The target is an ester cyclase.

Target sequence: MQTLNDIYLAYLDSLNHQAFDELGTFVDDNVEHNGRPFGLSGYRDMLVKDFADIPDLRFEAEILVSDATRLAARLFFDCTPKSIFMDLPVNGRRVQFCEHVFYDFEQAKIRRVWSVLDKVAIERQLG

Starting binder sequence: MTEEEIAALEEILEFLEDMIEDYKNGDAYIDIDSEEDYEELLIFYEEILEKAESGDVEFKIKV

Folding the sequences together gives this model.
């Protein structure tokens, strides 16, 4: 049986290829993100914007843990936001930071997402 | 579960607790709509940690 870790790694691979037409394979039509009812189209728009703002964005999982319906991940980023990112004037500087992200799955699709980004780490790099 | 895996999960829990505390003090950049959602995150992770200690989860490091 395919685990949520296996499904999630396939999802991250699809993001890294910007295969957003296939997003509905992994993400529920009624997905919520940080308490907001984004829906599939809002979730896709967020990802499209993320890659537009950070052309070298790549999702790398450092830690995955899951049970039958829930998954927690630590993601590592090493990338170069073009201008403003998280209200910080990164302005083309290369930065490294982590995201801790938590998911509820329904029918093997992402239904709710809670995302925590380490903005302080970026601030410290910007000086 | 290995000691390395346990230590990694505890580090993530500690990090989440710090971020939630920073939000409550007005210092955080966690874009979550309510304190209830922050509490759910902590509970979620504590449950995952507990299950990981009993072997009821799949765990990977450095995938």
């Amino acid at each position: 049986m395919q685990t949520l870790n296996d499904i999630y790694l396939a999802y991250l691979d699809s993001l890294n290829h910007q295969a957003f037409d296939e997003l509905g394979t992994f993400v529920d039509d009624n997905v919520e993100h940080n308490g907001r009812p984004f829906g599939l189209s809002g979730y896709r728009d967020m990802l499209v914007k993320d890659f537009a703002d950070i052309p070298d964005l790549r999702f790398e999982a450092e830690i995955l843990v899951s049970d039958a319906t829930r998954l927690a991940a630590r993601l590592f980023f090493d990338c170069t936001p073009k201008s403003i990112f998280m209200d910080l004037p990164v302005n083309g500087r290369r930065v490294q930071f982590c995201e801790h992200v938590f998911y509820d799955f329904e029918q093997a699709k992402i239904r709710r997402v809670w995302s925590v980004l380490d903005k302080v780490a970026i601030e410290r790099q910007l000086g | 579960m290995t000691e390395e895996e346990i230590a990694a999960l505890e580090e993530i829990l500690e990090f989440l607790e710090d971020m939630i505390e920073d939000y409550k003090n007005g210092d955080a950049y966690i874009d979550i709509d309510s304190e209830e959602d922050y509490e759910e995150l902590l509970i979620f992770y504590e449950e995952i940690l507990e299950k990981a200690e009993s072997g009821d989860v799949e765990f990977k490091i450095k995938v």

Every structure and binding outcome here comes from computational prediction, not from measurement.

Problem: The starting minibinder is our first template, the design to beat, and it has no reliably placed contacts. What does the mutation K51T, in its second helix, do?

Solution: The variant ranks lower, and the template stays. Its position on the target is also uncertain, so contacts offer no explanation.

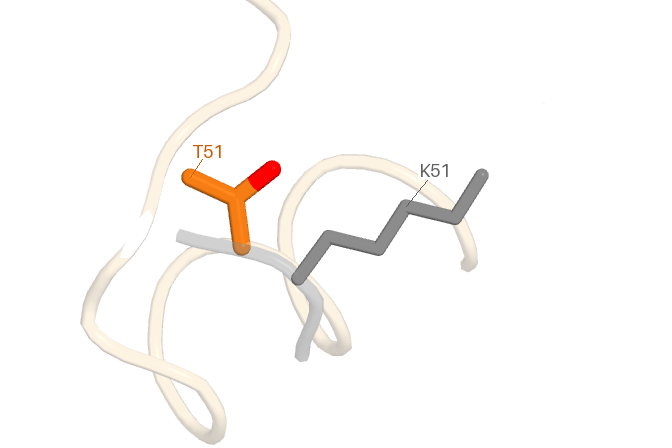
K51T, with the old side chain in gray and the new in orange; target residues would be blue, but none is near enough to draw. Dashes in these pictures mark polar contacts in a single prediction; the discussion ignores those that don't recur across predictions.

Problem: Binder K60, in the strand, likewise has no defined partner. How does K60W fare?

Solution: Predicted affinity increases greatly, and this becomes the template. The binder now docks convincingly, with W60 against target N5, L9, A61, E62 and L64 and its backbone hydrogen-bonded to that of L64. The broad indole probably covers nonpolar surface and anchors the strand pairing.

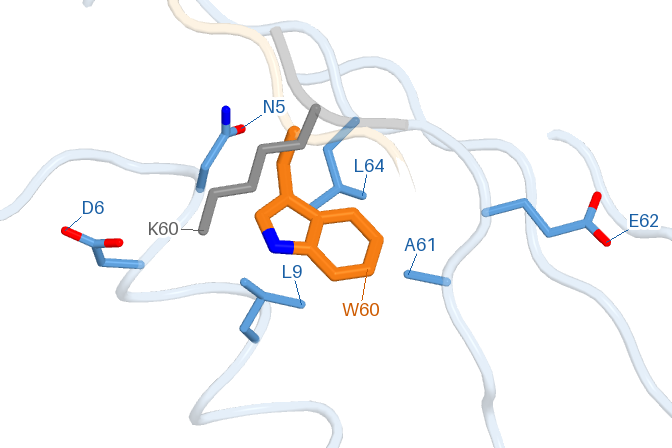
K60W beside target N5, L9, A61, E62 and L64.

Problem: Binder Y29, in a loop, touches target M86 and K119, while strand residue F59 rests on target V65. What follows from Y29F/F59K?

Solution: The modelled interaction gets weaker. F29 has no lasting partner, K59 only grazes target N5 and L64, and binder W60 loses target N5. Lysine may be a poor cover for valine, but neither mutation is tested alone.

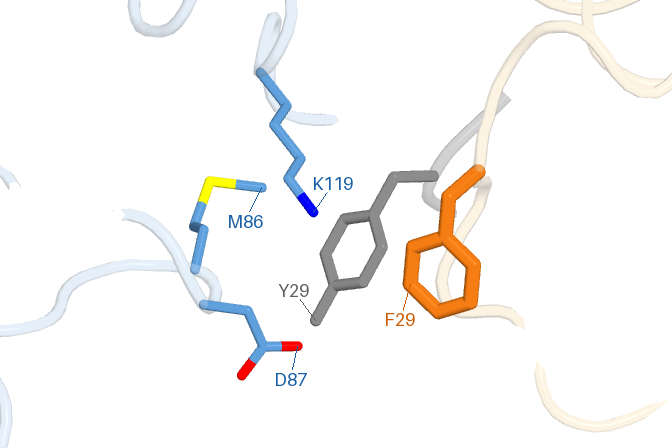
Y29F with target M86, D87 and K119.

Problem: Binder K62, just past the strand, forms a salt bridge with target E60, and packs and pairs backbones with target E62. What happens with K62E?

Solution: The calculation strongly disfavors it, and the docking becomes uncertain. A negative charge beside those glutamates likely turns attraction into repulsion.

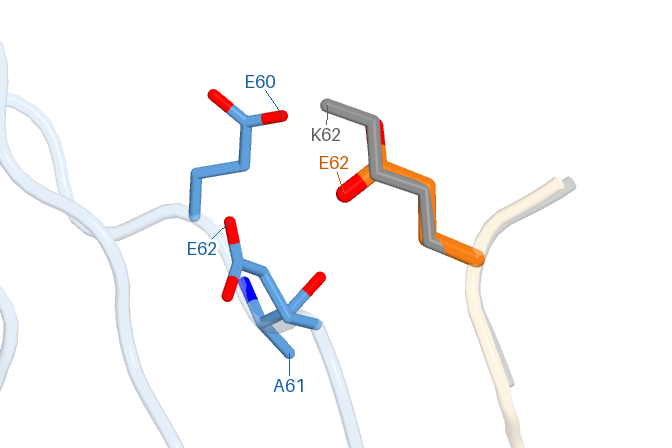
K62E near target E60, A61 and E62.

Problem: Return to binder Y29, still against target M86 and K119. What about Y29R alone?

Solution: It ranks higher and becomes the template. R29 makes no persistent contact, but in the first helix binder E11 gains a hydrogen bond to target H100, I12 reaches target A72, and F15 takes over from I12 on target F102. The benefit seems indirect, perhaps from a reseated helix.

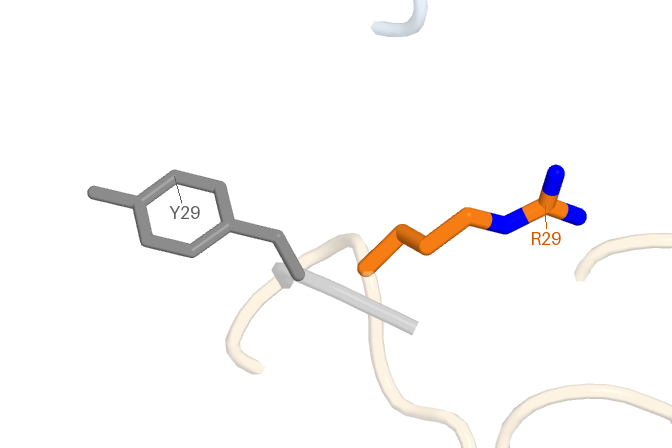
Y29R, with no target residue close enough to show.

Problem: Binder loop residue I30 lies on target N34, W114 and V116, and F59 on target V65. Does I30D/F59L change the prediction?

Solution: Predicted affinity is about unchanged, so we keep the template. D30 only brushes target V116, and L59 sits lightly along target I63 to V65. New packing by binder L9 and I12 may offset the losses, which include the hydrogen bond to target H100.

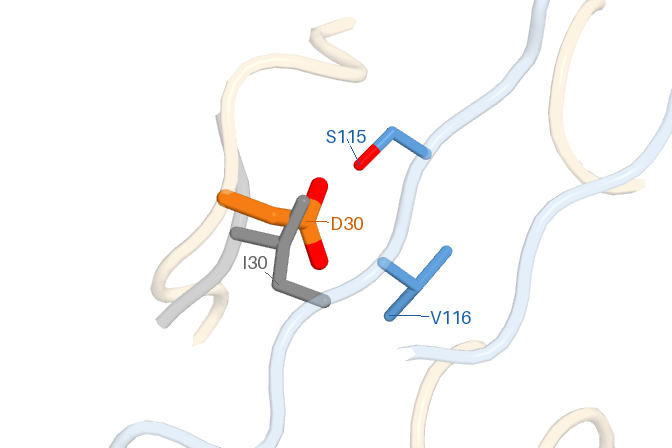
I30D next to target S115 and V116.

Problem: Binder F44, in the second helix, contacts target R70 and F102, and F59 still covers target V65. Where does F44I/F59W rank?

Solution: It ranks far lower. I44 keeps target F102 and trades R70 for W114, W59 meets target I63 and V65, and binder I12 loses target I63 and A72. Moving bulk from helix to strand may disturb the fit, though either mutation could be responsible.

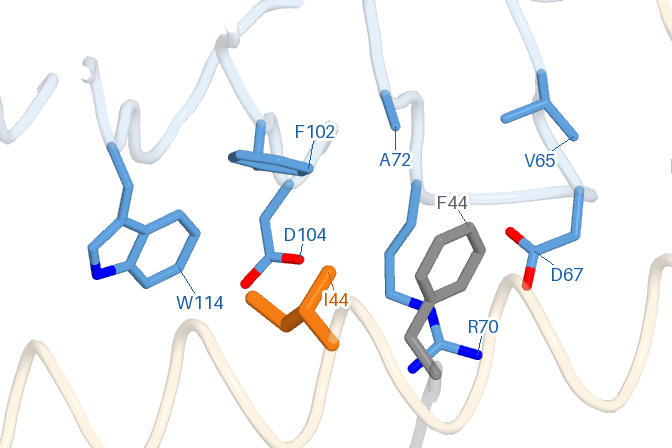
F44I among target R70, A72, F102 and W114.

Problem: Binder I32, in the loop, makes only glancing contact with target W114. What is the effect of I32K?

Solution: The modelled interaction gets much weaker. K32 finds no stable partner, and binder E11 and I12 lose target H100 and A72, respectively. So marginal a contact hardly explains the drop; isoleucine may instead support the binder's own fold.

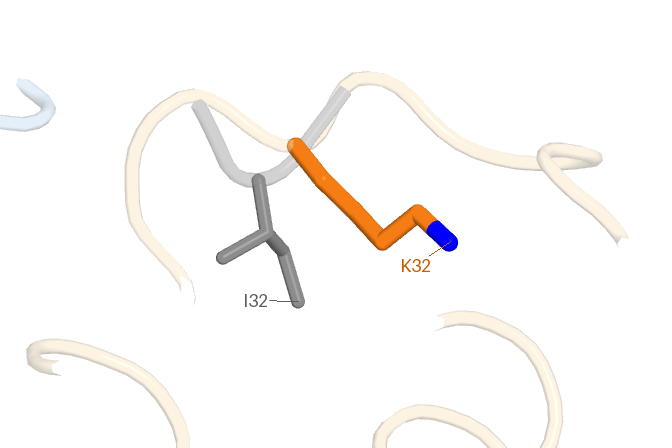
I32K, with no target residue within drawing range.

Problem: Binder A8, in the first helix, sits on target I63, and I43, in the second, skims target R70. How is A8S/I43V judged?

Solution: Predicted affinity decreases sharply. Both contacts survive, but binder E11 loses target I63 and H100, and F15 loses target F102. A hydroxyl may suit the nonpolar I63 poorly, although I43V could contribute.

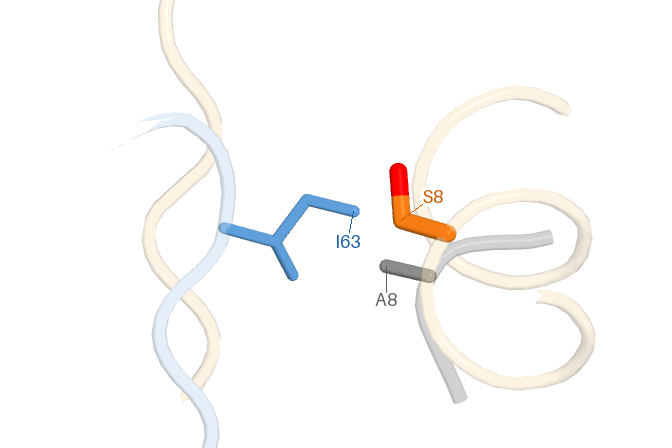
A8S against target I63.

Problem: Binder strand residue E58 packs against target T3 and N5, and its backbone hydrogen-bonds to target N5 and S66. What does E58M bring?

Solution: This step is strongly disfavored by the calculation. M58 retains the backbone bonds but not the packing, and contacts of the first helix are lost. A long nonpolar side chain may be ill suited to these polar neighbors.

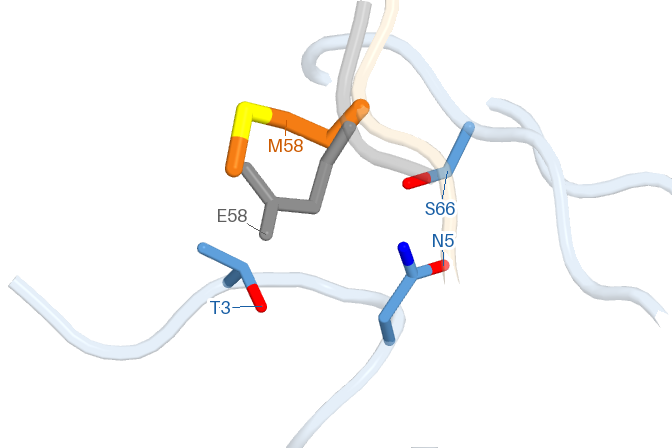
E58M with target T3, N5 and S66.

Problem: Binder A8 rests on target I63, while strand residue I61 scarcely reaches target E62. What comes of A8G/I61R?

Solution: The variant ranks much lower and has no dependable docking. Glycine can destabilize a helix, and arginine could disrupt the strand's packing within the binder. This step cannot separate the two.

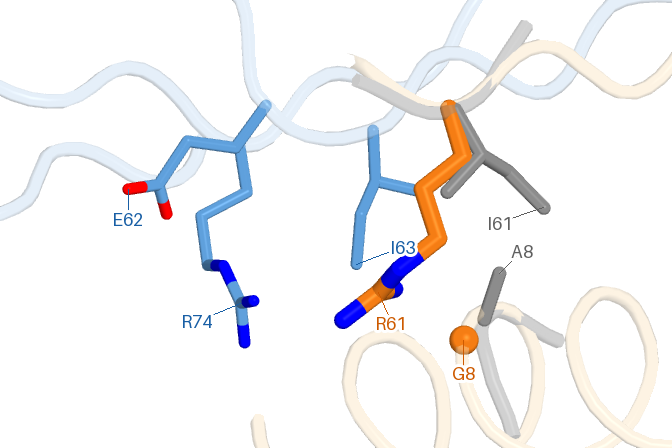
A8G/I61R near target E62, I63 and R74.

Problem: Binder L16, in the first helix, touches target F102, and E58 lies by target T3, N5 and S66. How does L16N/E58F compare?

Solution: Predicted affinity decreases greatly. N16 still meets target F102, but binder F15 no longer does. F58 keeps the backbone bonds and target T3, losing the packing on N5. A polar amide on an aromatic ring, or a bulky ring among polar residues, could each be costly.

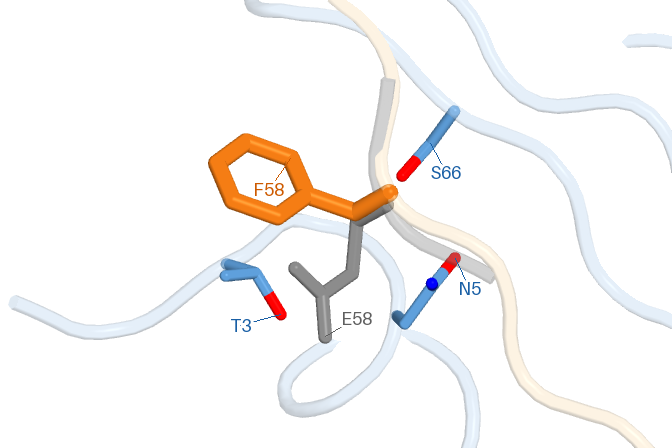
E58F beside target T3, N5 and S66.

Problem: Binder E58 retains its contacts with target T3, N5 and S66, and F59 with target V65. What do we get from E58T/F59V?

Solution: The modelled interaction gets stronger, and the template takes both mutations. T58 keeps just the backbone bonds, and V59 lightly touches target N5, L64 and V65. Binder L9 gains target V65, and D33 forms a salt bridge with target R36. Both new residues are beta-branched and may stabilize the strand. Since T58 also gives up the packing, that loss alone is unlikely to explain E58M.

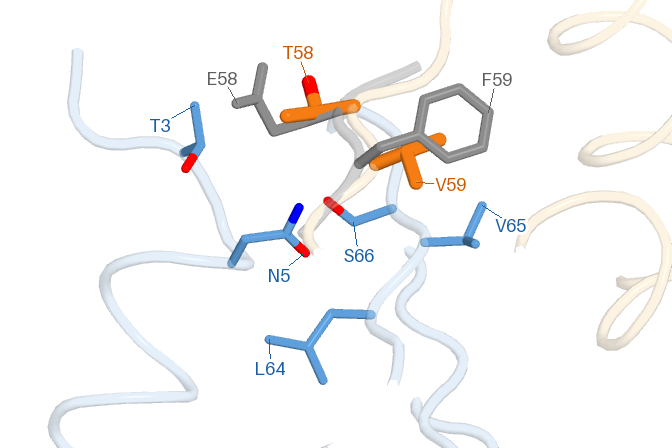
E58T/F59V along target T3, N5, L64, V65 and S66.

Problem: In this template, binder L9 in the first helix contacts target V65, and loop residue R29 reaches target V116. What results from L9F/R29L?

Solution: The calculation disfavors it heavily. Both positions keep their partners, yet binder E11 loses target H100. The larger F9 may displace the helix, or R29L may undo arginine's indirect benefit.

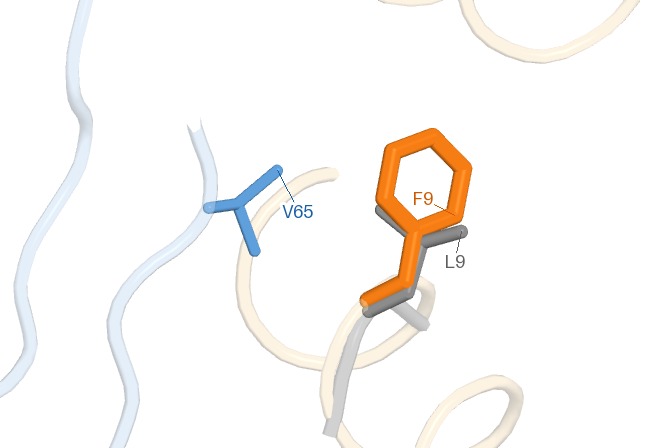
L9F against target V65.

Problem: Binder F44 now lies against target R70, L71, A72 and F102. What does F44L do by itself?

Solution: It ranks far lower. L44 keeps target R70 and gains W114, but loses L71, A72 and F102. The site appears to need the breadth of an aromatic ring, consistent with the step containing F44I.

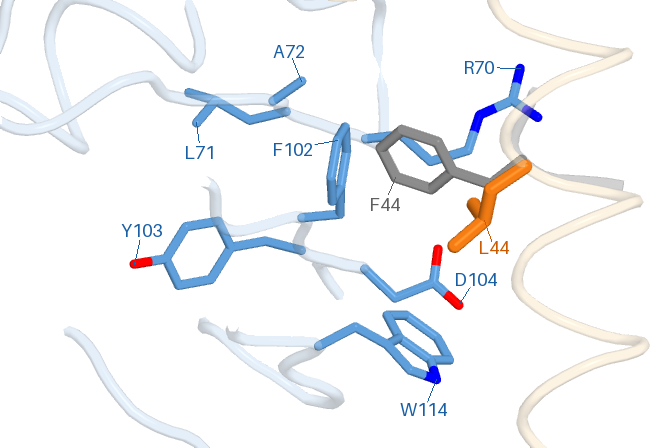
F44L among target R70, L71, A72, F102 and W114.

Problem: In the binder's second helix, I43 grazes target R70 and E47 packs against it. What is the outcome of I43D/E47N?

Solution: Predicted affinity increases, giving a new template. D43 has no regular partner, and N47 stays on target R70. Binder F44 gains target W114 and V57 gains target S66, while K51 loses both its salt bridge to target D67 and its like-charge approach to R70. A helix adjustment is plausible, but neither mutation can take sole credit.

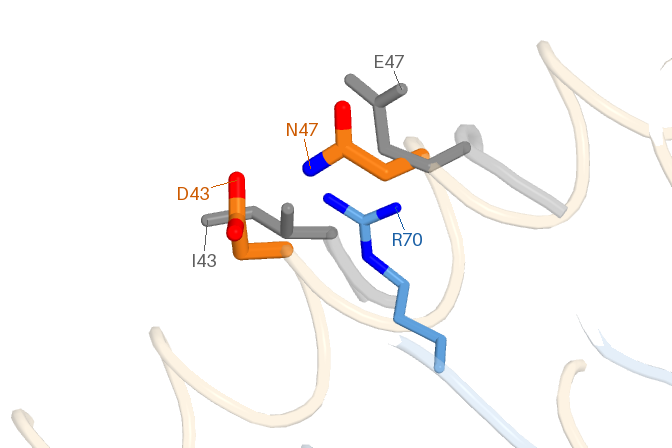
I43D/E47N beside target R70.

This template is the best design overall. It carries Y29R/I43D/E47N/E58T/F59V/K60W, has a confidently modelled interface, and ranks far above the start.

Final binder sequence: MTEEEIAALEEILEFLEDMIEDYKNGDARIDIDSEEDYEELLDFYENILEKAESGDVTVWIKV

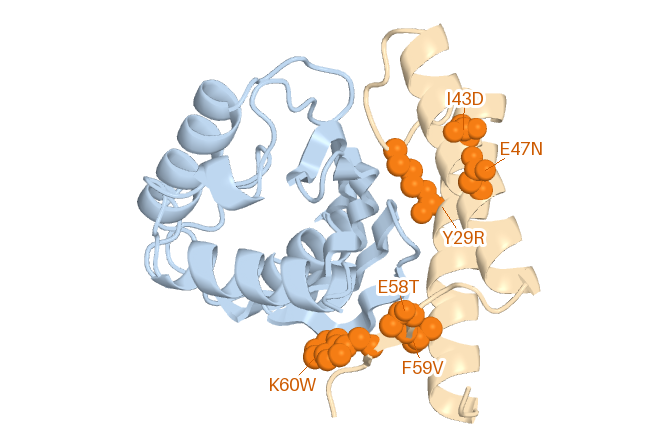
The final complex, with the target pale blue, the binder pale orange and the mutated side chains as orange spheres.

The predictions favor a binder that pairs backbones with target E62, L64 and S66. Tryptophan at binder position 60 anchors this strand near target L9 and L64, lysine at 62 complements target E60, and threonine and valine work together at 58 and 59.

Beside the strand, the favored design covers the target's sheet with nonpolar side chains. Binder A8, L9 and I12 cover target I63 and V65, while F15, L16, M19 and the aromatic F44 gather around target F102. Binder I30 and L41 meet target W114, though I30D is tolerated alongside F59L. Binder E11, D31 and E40 form salt bridges with target R74, R36 and R112, respectively. Arginine is preferred at binder position 29, apparently for indirect reasons.

The calculations argue against a negative charge at binder position 62, a smaller aliphatic residue at 44, methionine at 58 and lysine at 32. Serine or glycine at 8 is also suspect, though each appears only with a second mutation.